User: The target is MmcQ protein from Pseudomonadota: MNRITLFDGLAERYGAAAEYPWAKFPDFAVFRHTGNRKWFCLYMPVPSEKLGRGEGGLTEIINVKCRPEHIGAWRATAGILPAYHMNKEHWLSIVLAQTPAENVWRLIDDSFVLTR

The starting nanobody is: QLQLVESGGGLVQAGGSLRLSCTASGRTFDMGWFRQGPGKEREFVARIFDDEIDTYYADSVKGRFTISRDNAKNTLYLQMNSLKSEDTAVYYCAAGPASYFLSSLLYLSWGKGTRVTVSS

The two are predicted to dock like this:
Amino acid sequence: MNRITLFDGLAERYGAAAEYPWAKFPDFAVFRHTGNRKWFCLYMPVPSEKLGRGEGGLTEIINVKCRPEHIGAWRATAGILPAYHMNKEHWLSIVLAQTPAENVWRLIDDSFVLTR
Amino acid sequence: QLQLVESGGGLVQAGGSLRLSCTASGRTFDMGWFRQGPGKEREFVARIFDDEIDTYYADSVKGRFTISRDNAKNTLYLQMNSLKSEDTAVYYCAAGPASYFLSSLLYLSWGKGTRVTVSS
């Protein structure tokens, strides 16, 4: 899944528009509930080496909230990483290029429900 | 630039309590507390969202510390009970558009810190 498909889908499914609150990280985007302003998806293009990947360049990830009982099963699937800079028992990082779109949307939807 | 000023630190015996305050020059979405012990990296303690309700705590303080905020006064609080020697640290107030980060990466504004020393 690429950034354009993700951002378009977030707007279509949840009415959530990208917000760019960090001048230091102008490409980082946060997606919030319209009612309570809690975020449910954080998009970050990060240097691949920060994720233990030797690919060079940037790896596009999203951070999402996940039920603690589902963390282990999800982390066993392709493209799912321990949460980047968050509590690894309640959050996941999803590598957009390596995760089937069906799984990306399932995980985002779970995060949306859990942050309601 | 948002200004954050902490107060309430001091020396306290193990098992005791302290209440930290942080006054902000304006309102923001997430506010939180980090701490840095001697020779350690700064670590997440707790955060609270703008609704004054949605909170999250590090496991090491859960059940002992209570974060709160008063948005009318732009003030963040940390009630610290059942203090232990490992709670000895400089406590920093932080503010930003996102929270739950275990590092300071996405917090935009920081106070200068208030020192808490827990003696046995």
């Amino acid at each position: 899944m690429n950034r354009i498909t993700l951002f378009d889908g977030l707007a279509e499914r949840y009415g959530a528009a990208a917000e760019y609150p960090w001048a230091k990280f102008p490409d980082f985007a946060v997606f919030r509930h319209t009612g309570n302003r809690k975020w449910f998806c954080l998009y970050m293009p990060v240097p691949s080496e920060k994720l233990g990947r030797g690919e060079g360049g940037l790896t596009e990830i999203i951070n999402v909230k996940c039920r603690p009982e589902h963390i282990g099963a999800w982390r066993a699937t392709a493209g799912i990483l321990p949460a980047y800079h968050m509590n690894k028992e309640h959050w996941l990082s999803i590598v957009l290029a390596q995760t089937p779109a069906e799984n990306v949307w399932r995980l985002i939807d779970d995060s949306f429900v859990l942050t309601r | 630039q948002l200004q954050l000023v902490e107060s309430g630190g001091g020396l306290v015996q193990a098992g005791g309590s302290l209440r930290l305050s942080c006054t902000a020059s304006g309102r923001t979405f997430d506010m939180g507390w980090f701490r840095q012990g001697p020779g350690k990296e700064r670590e997440f303690v707790a955060r609270i969202f703008d609704d004054e309700i949605d909170t999250y705590y590090a496991d090491s303080v859960k059940g002992r510390f209570t974060i709160s905020r008063d948005n009318a006064k732009n003030t963040l609080y940390l009630q610290m009970n059942s203090l232990k020697s490992e709670d000895t640290a400089v406590y920093y107030c932080a503010a930003g558009p996102a929270s739950y980060f275990l590092s300071s990466l996405l917090y935009l504004s920081w106070g200068k810190g208030t020192r808490v020393t827990v003696s046995s």

Model: All structures and outcomes here are computed predictions, untested by experiment.

User: Numbering each chain sequentially, nanobody Leu108 rests against target Trp22. What does leucine 108 to aspartate do?

Model: Predicted binding is improved, and this becomes the working design. Asp108 only grazes target Pro21 and Trp22, so the benefit may come from a new salt bridge between binder Asp51 and target Lys38.

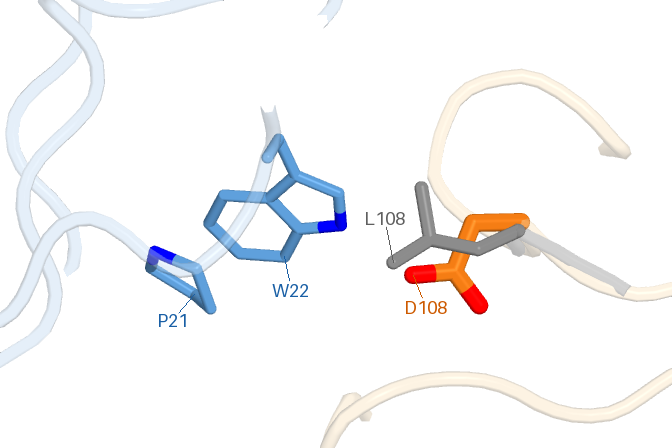
Leucine 108 (gray) to aspartate (orange), with target Pro21 and Trp22 in blue. These views use one predicted model apiece and draw its polar contacts as dashes; the text goes by what most predictions agree on, which may be fewer bonds.

User: Binder Tyr100 lies against target Trp39, Met86 and Trp91. What about tyrosine 100 to phenylalanine?

Model: Predicted binding is essentially unchanged, so tyrosine stays. Phenylalanine keeps only the Trp91 contact, but the hydroxyl seems dispensable.

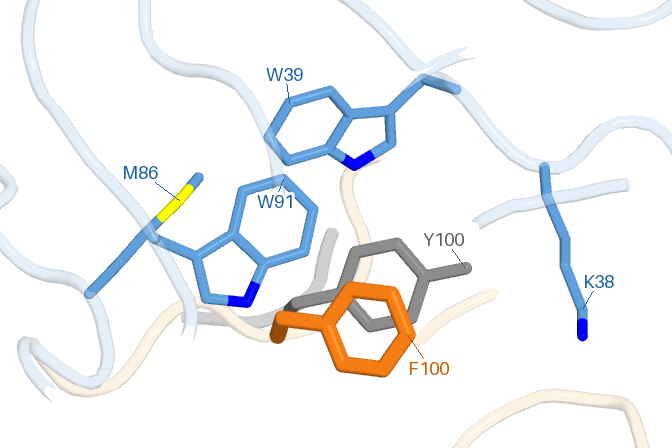
Tyrosine 100 to phenylalanine, near target Trp39, Met86 and Trp91.

User: And tyrosine 100 to lysine, among those same neighbors?

Model: That variant ranks far lower. No reliable pose emerges, but a flexible, charged chain probably suits this nonpolar patch less than a ring does.

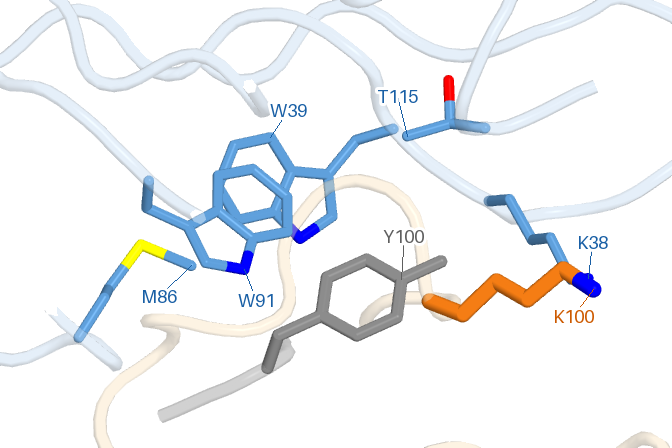
Tyrosine 100 to lysine, overlaid on the earlier pose beside target Trp39, Met86 and Trp91.

User: Binder Pro97 touches target Pro21 and Trp22, with a backbone hydrogen bond to Arg32. How does proline 97 to tryptophan fare?

Model: It ranks about level and is not kept. Tryptophan touches all three residues. Binder Phe101 gains contact with target Met44 and His85, perhaps offsetting losses that include the Asp51 salt bridge.

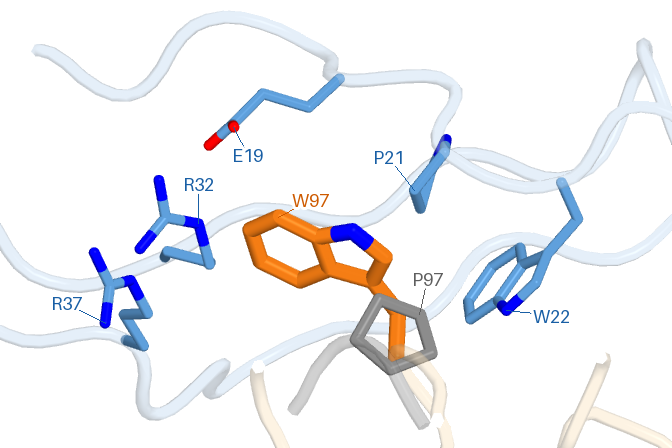
Proline 97 to tryptophan, near target Pro21, Trp22 and Arg32.

User: Binder Phe29 leans on target Arg37. What happens with phenylalanine 29 to threonine?

Model: The predicted effect is neutral, and phenylalanine remains. Threonine hardly reaches Arg37, though new contacts elsewhere, such as binder Ser99 against target Trp39, may compensate.

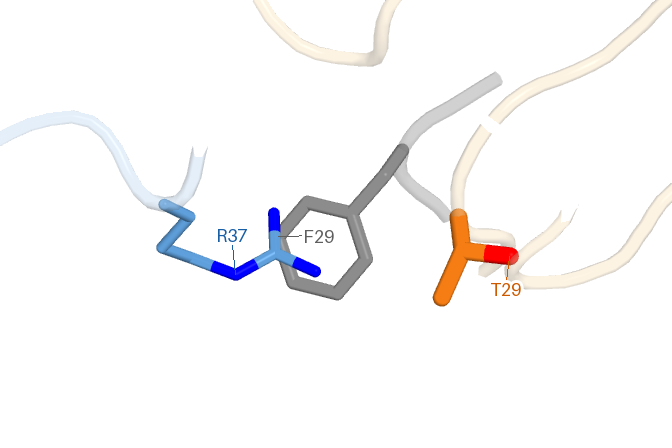
Phenylalanine 29 to threonine, beside target Arg37.

User: In the working design, Ser99 just brushes target Trp39. What about serine 99 to lysine?

Model: This is expected to hurt. Lysine lies against Trp39 but brings its positive charge near target Arg37, and the salt bridge to target Lys38 disappears. Repulsion is a likely cause.

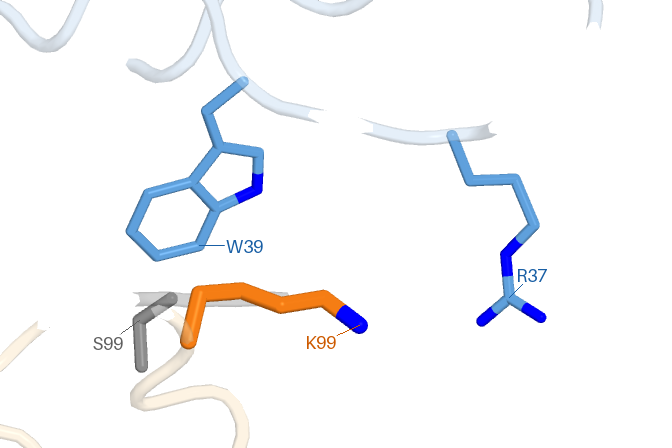
Serine 99 to lysine, near target Arg37 and Trp39.

User: Binder Ala98 lightly touches target Arg32 and Trp39. How about alanine 98 to glutamate?

Model: Predicted binding is greatly reduced. There is no dependable pose to explain why, though glutamate may be too large here despite the positive charges nearby.

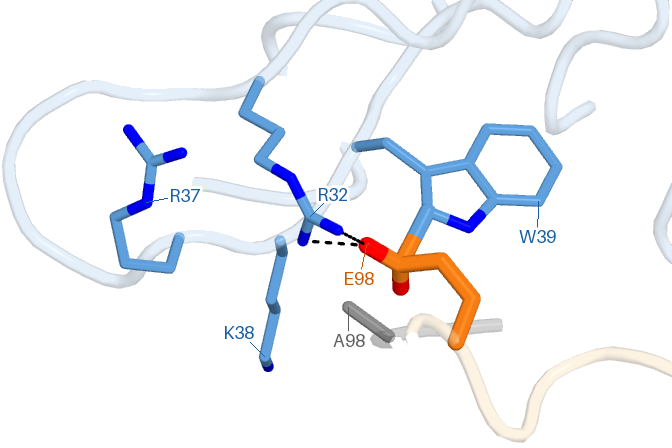
Alanine 98 to glutamate, near target Arg32, Arg37, Lys38 and Trp39.

User: Binder Leu105 contacts target Phe25 and His85. What does leucine 105 to serine do?

Model: The ranking hardly moves, so leucine stays. Serine only skims both residues while binder Leu106 picks up His85, suggesting that bulk at 105 is optional.

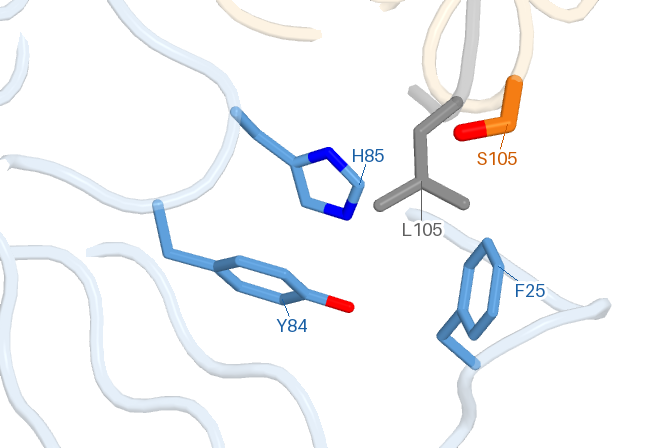
Leucine 105 to serine, near target Phe25, Tyr84 and His85.

User: Binder Phe101 sits against target Trp22, Leu42 and Met86. And phenylalanine 101 to arginine?

Model: The predicted effect is strongly negative. The nanobody cannot be placed with confidence, plausibly because burying a charge among hydrophobic side chains is costly.

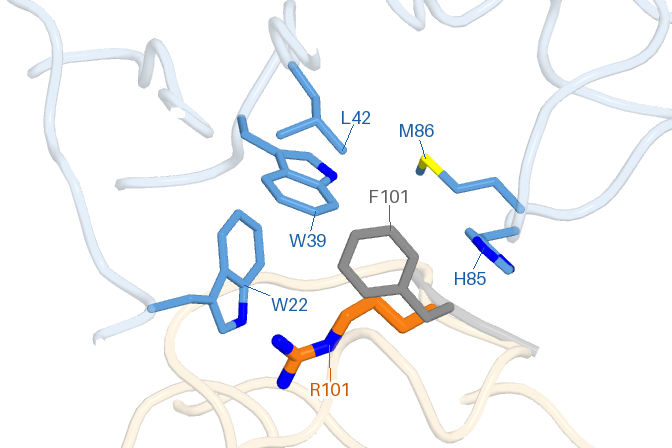
Phenylalanine 101 to arginine, near target Trp22, Leu42 and Met86.

User: What about phenylalanine 101 to isoleucine, at that same patch?

Model: It ranks higher and joins Asp108 in the working design. Isoleucine keeps only the Met86 contact, while binder Tyr100 trades target Met86 for Lys38 and Thr115, and binder Leu106 gains target His85. A smaller hydrophobic residue may let the loop settle differently.

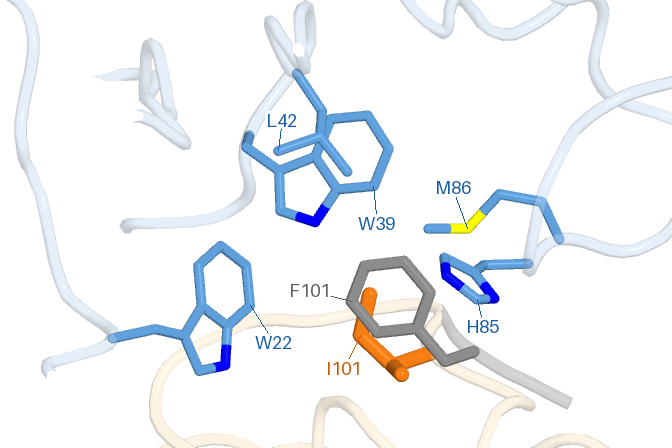
Phenylalanine 101 to isoleucine, near target Trp22, Leu42 and Met86.

User: Binder Leu102 touches target Met86 and Asn87, and its backbone hydrogen-bonds to that of His85. How does leucine 102 to aspartate compare?

Model: Predicted binding is reduced. Aspartate still touches Met86 and hydrogen-bonds to the Met86 and Asn87 backbones, but the His85 bond is gone. The new bonds may not repay that loss and the cost of stripping water from a carboxylate.

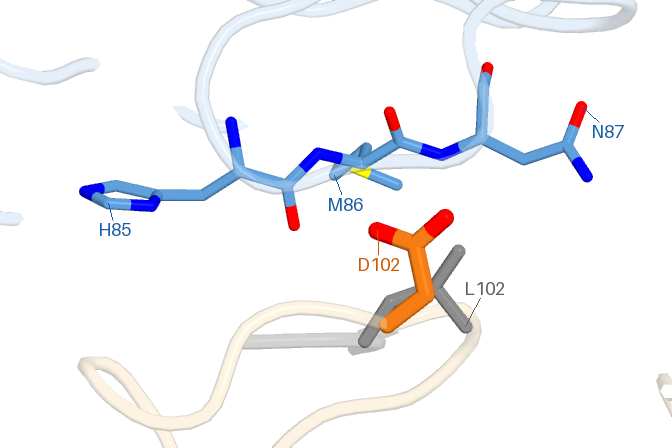
Leucine 102 to aspartate, beside target His85, Met86 and Asn87.

User: Binder Ser99 now hydrogen-bonds to target Trp39 through both backbone and side chain. What about serine 99 to arginine?

Model: This variant ranks far lower and has no trustworthy pose. As with lysine, a long, positive side chain probably sits poorly near target Arg37.

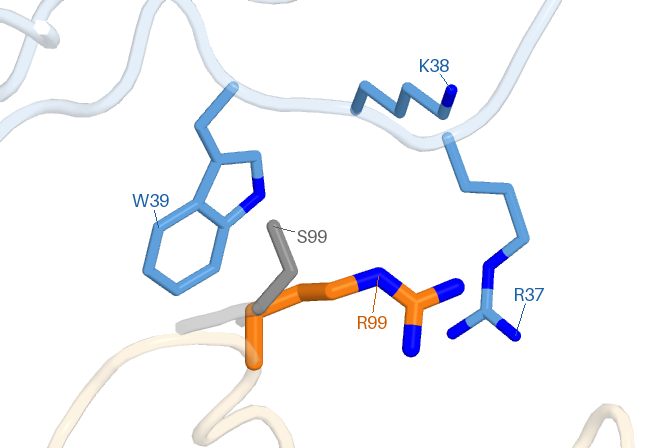
Serine 99 to arginine, near target Arg37, Lys38 and Trp39.

User: Binder Phe29 currently rests on target Arg32 and Arg37. What does phenylalanine 29 to histidine do?

Model: It is expected to hurt badly. Histidine hydrogen-bonds to Arg37, but binder Asp51 loses its salt bridge and binder Pro97 its bond to Arg32. Threonine loses both too, without penalty in an earlier design, so these contacts do not explain the drop.

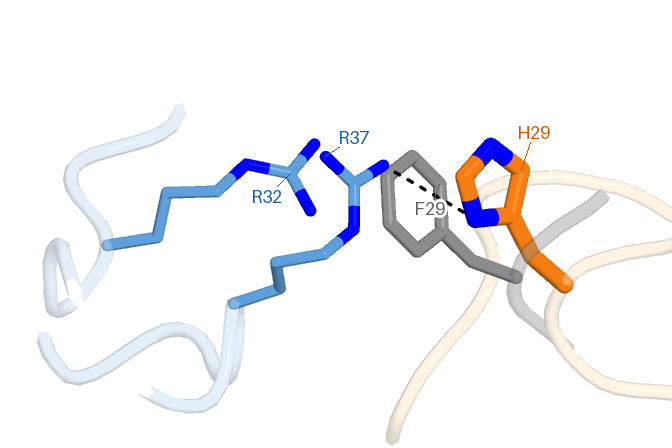
Phenylalanine 29 to histidine, beside target Arg32 and Arg37.

User: Binder Pro97 still meets target Pro21, Trp22 and Arg32. And proline 97 to leucine?

Model: Predicted binding is sharply reduced, with no reliable pose. Since tryptophan is tolerated in an earlier design, losing proline's rigidity is not a sufficient explanation, and the cause is unclear.

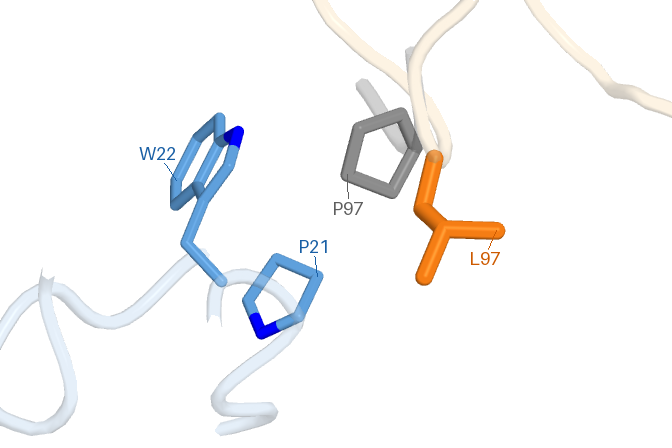
Proline 97 to leucine, overlaid on the earlier pose beside target Pro21 and Trp22.

User: What about leucine 102 to lysine, where the binder meets target His85, Met86 and Asn87?

Model: The predicted effect is strongly negative, and the pose is uncertain. With both charges disfavored, this position appears to prefer a nonpolar side chain.

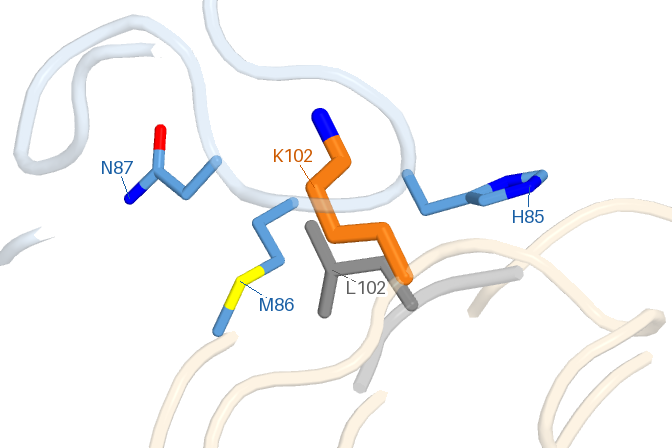
Leucine 102 to lysine, beside target His85, Met86 and Asn87.

User: Binder Ser103 touches and hydrogen-bonds to target His85. How does serine 103 to arginine fare?

Model: It ranks lower. Arginine touches His85 without the hydrogen bond, and binder Ser99 loses its side-chain bond to target Trp39. A small hydroxyl group probably fits His85 better.

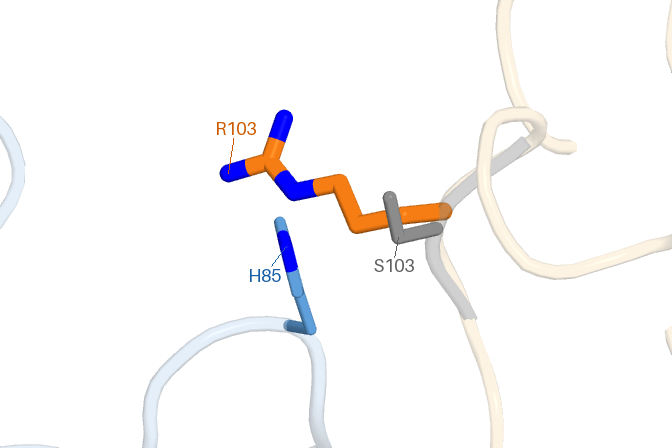
Serine 103 to arginine, beside target His85.

User: And serine 99 to glycine, given that serine's hydrogen bonds to target Trp39?

Model: The substitution is expected to help and is carried forward. Glycine keeps the backbone bond, binder Ala98 gains one to target Arg32, and binder Tyr100 regains target Met86, although binder Asp54 loses a salt bridge to target Lys38. Glycine's flexibility may let the loop seat better.

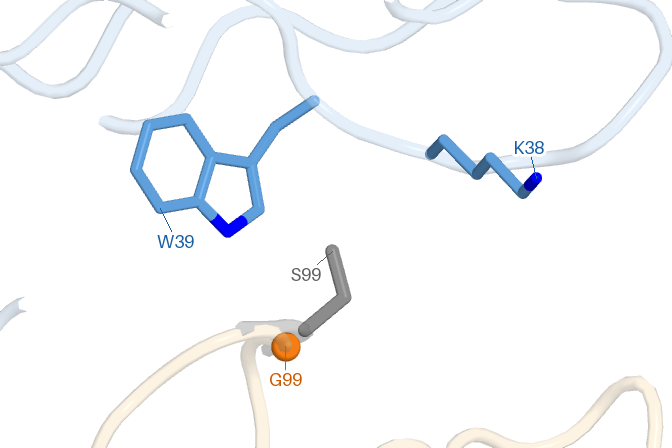
Serine 99 to glycine, near target Lys38 and Trp39.

User: Which design ranks highest overall?

Model: The one combining leucine 108 to aspartate, phenylalanine 101 to isoleucine and serine 99 to glycine. It ranks far above the start, with a moderately confident predicted interface.

Its sequence is: QLQLVESGGGLVQAGGSLRLSCTASGRTFDMGWFRQGPGKEREFVARIFDDEIDTYYADSVKGRFTISRDNAKNTLYLQMNSLKSEDTAVYYCAAGPAGYILSSLLYDSWGKGTRVTVSS

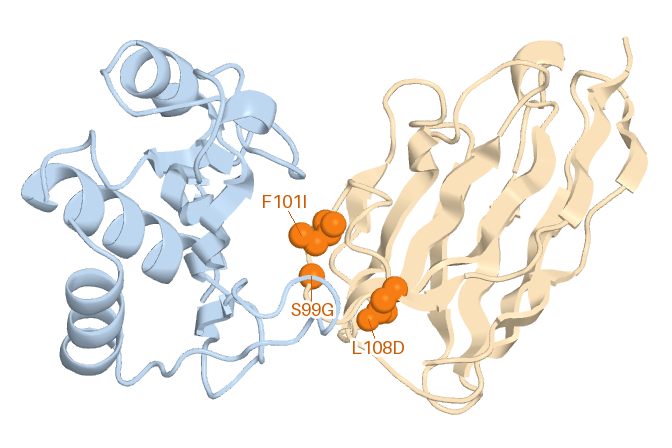
The final complex, with the target pale blue, the binder pale orange and the substituted side chains as orange spheres.

User: What does this target want from a binder?

Model: The predictions favor an interface carried mainly by binder residues 97 to 106. They prefer an aromatic ring at 100 against target Trp91, a compact hydrophobic residue at 101, leucine at 102 along target His85 to Asn87, and serine at 103 bonding to His85. Small residues at 98 and 99 seem to let the backbone bond to target Arg32 and Trp39.

Binder Pro97 and Leu106 cover target Trp22, and binder Asp51 pairs with target Lys38, though no variant probes 106 or 51. At the binder's edge, aspartate is preferred to leucine at 108, and 105 tolerates serine.

The predictions disfavor positive charge at binder positions 99 to 103, acidic residues at 98 and 102, leucine at 97 and histidine at 29.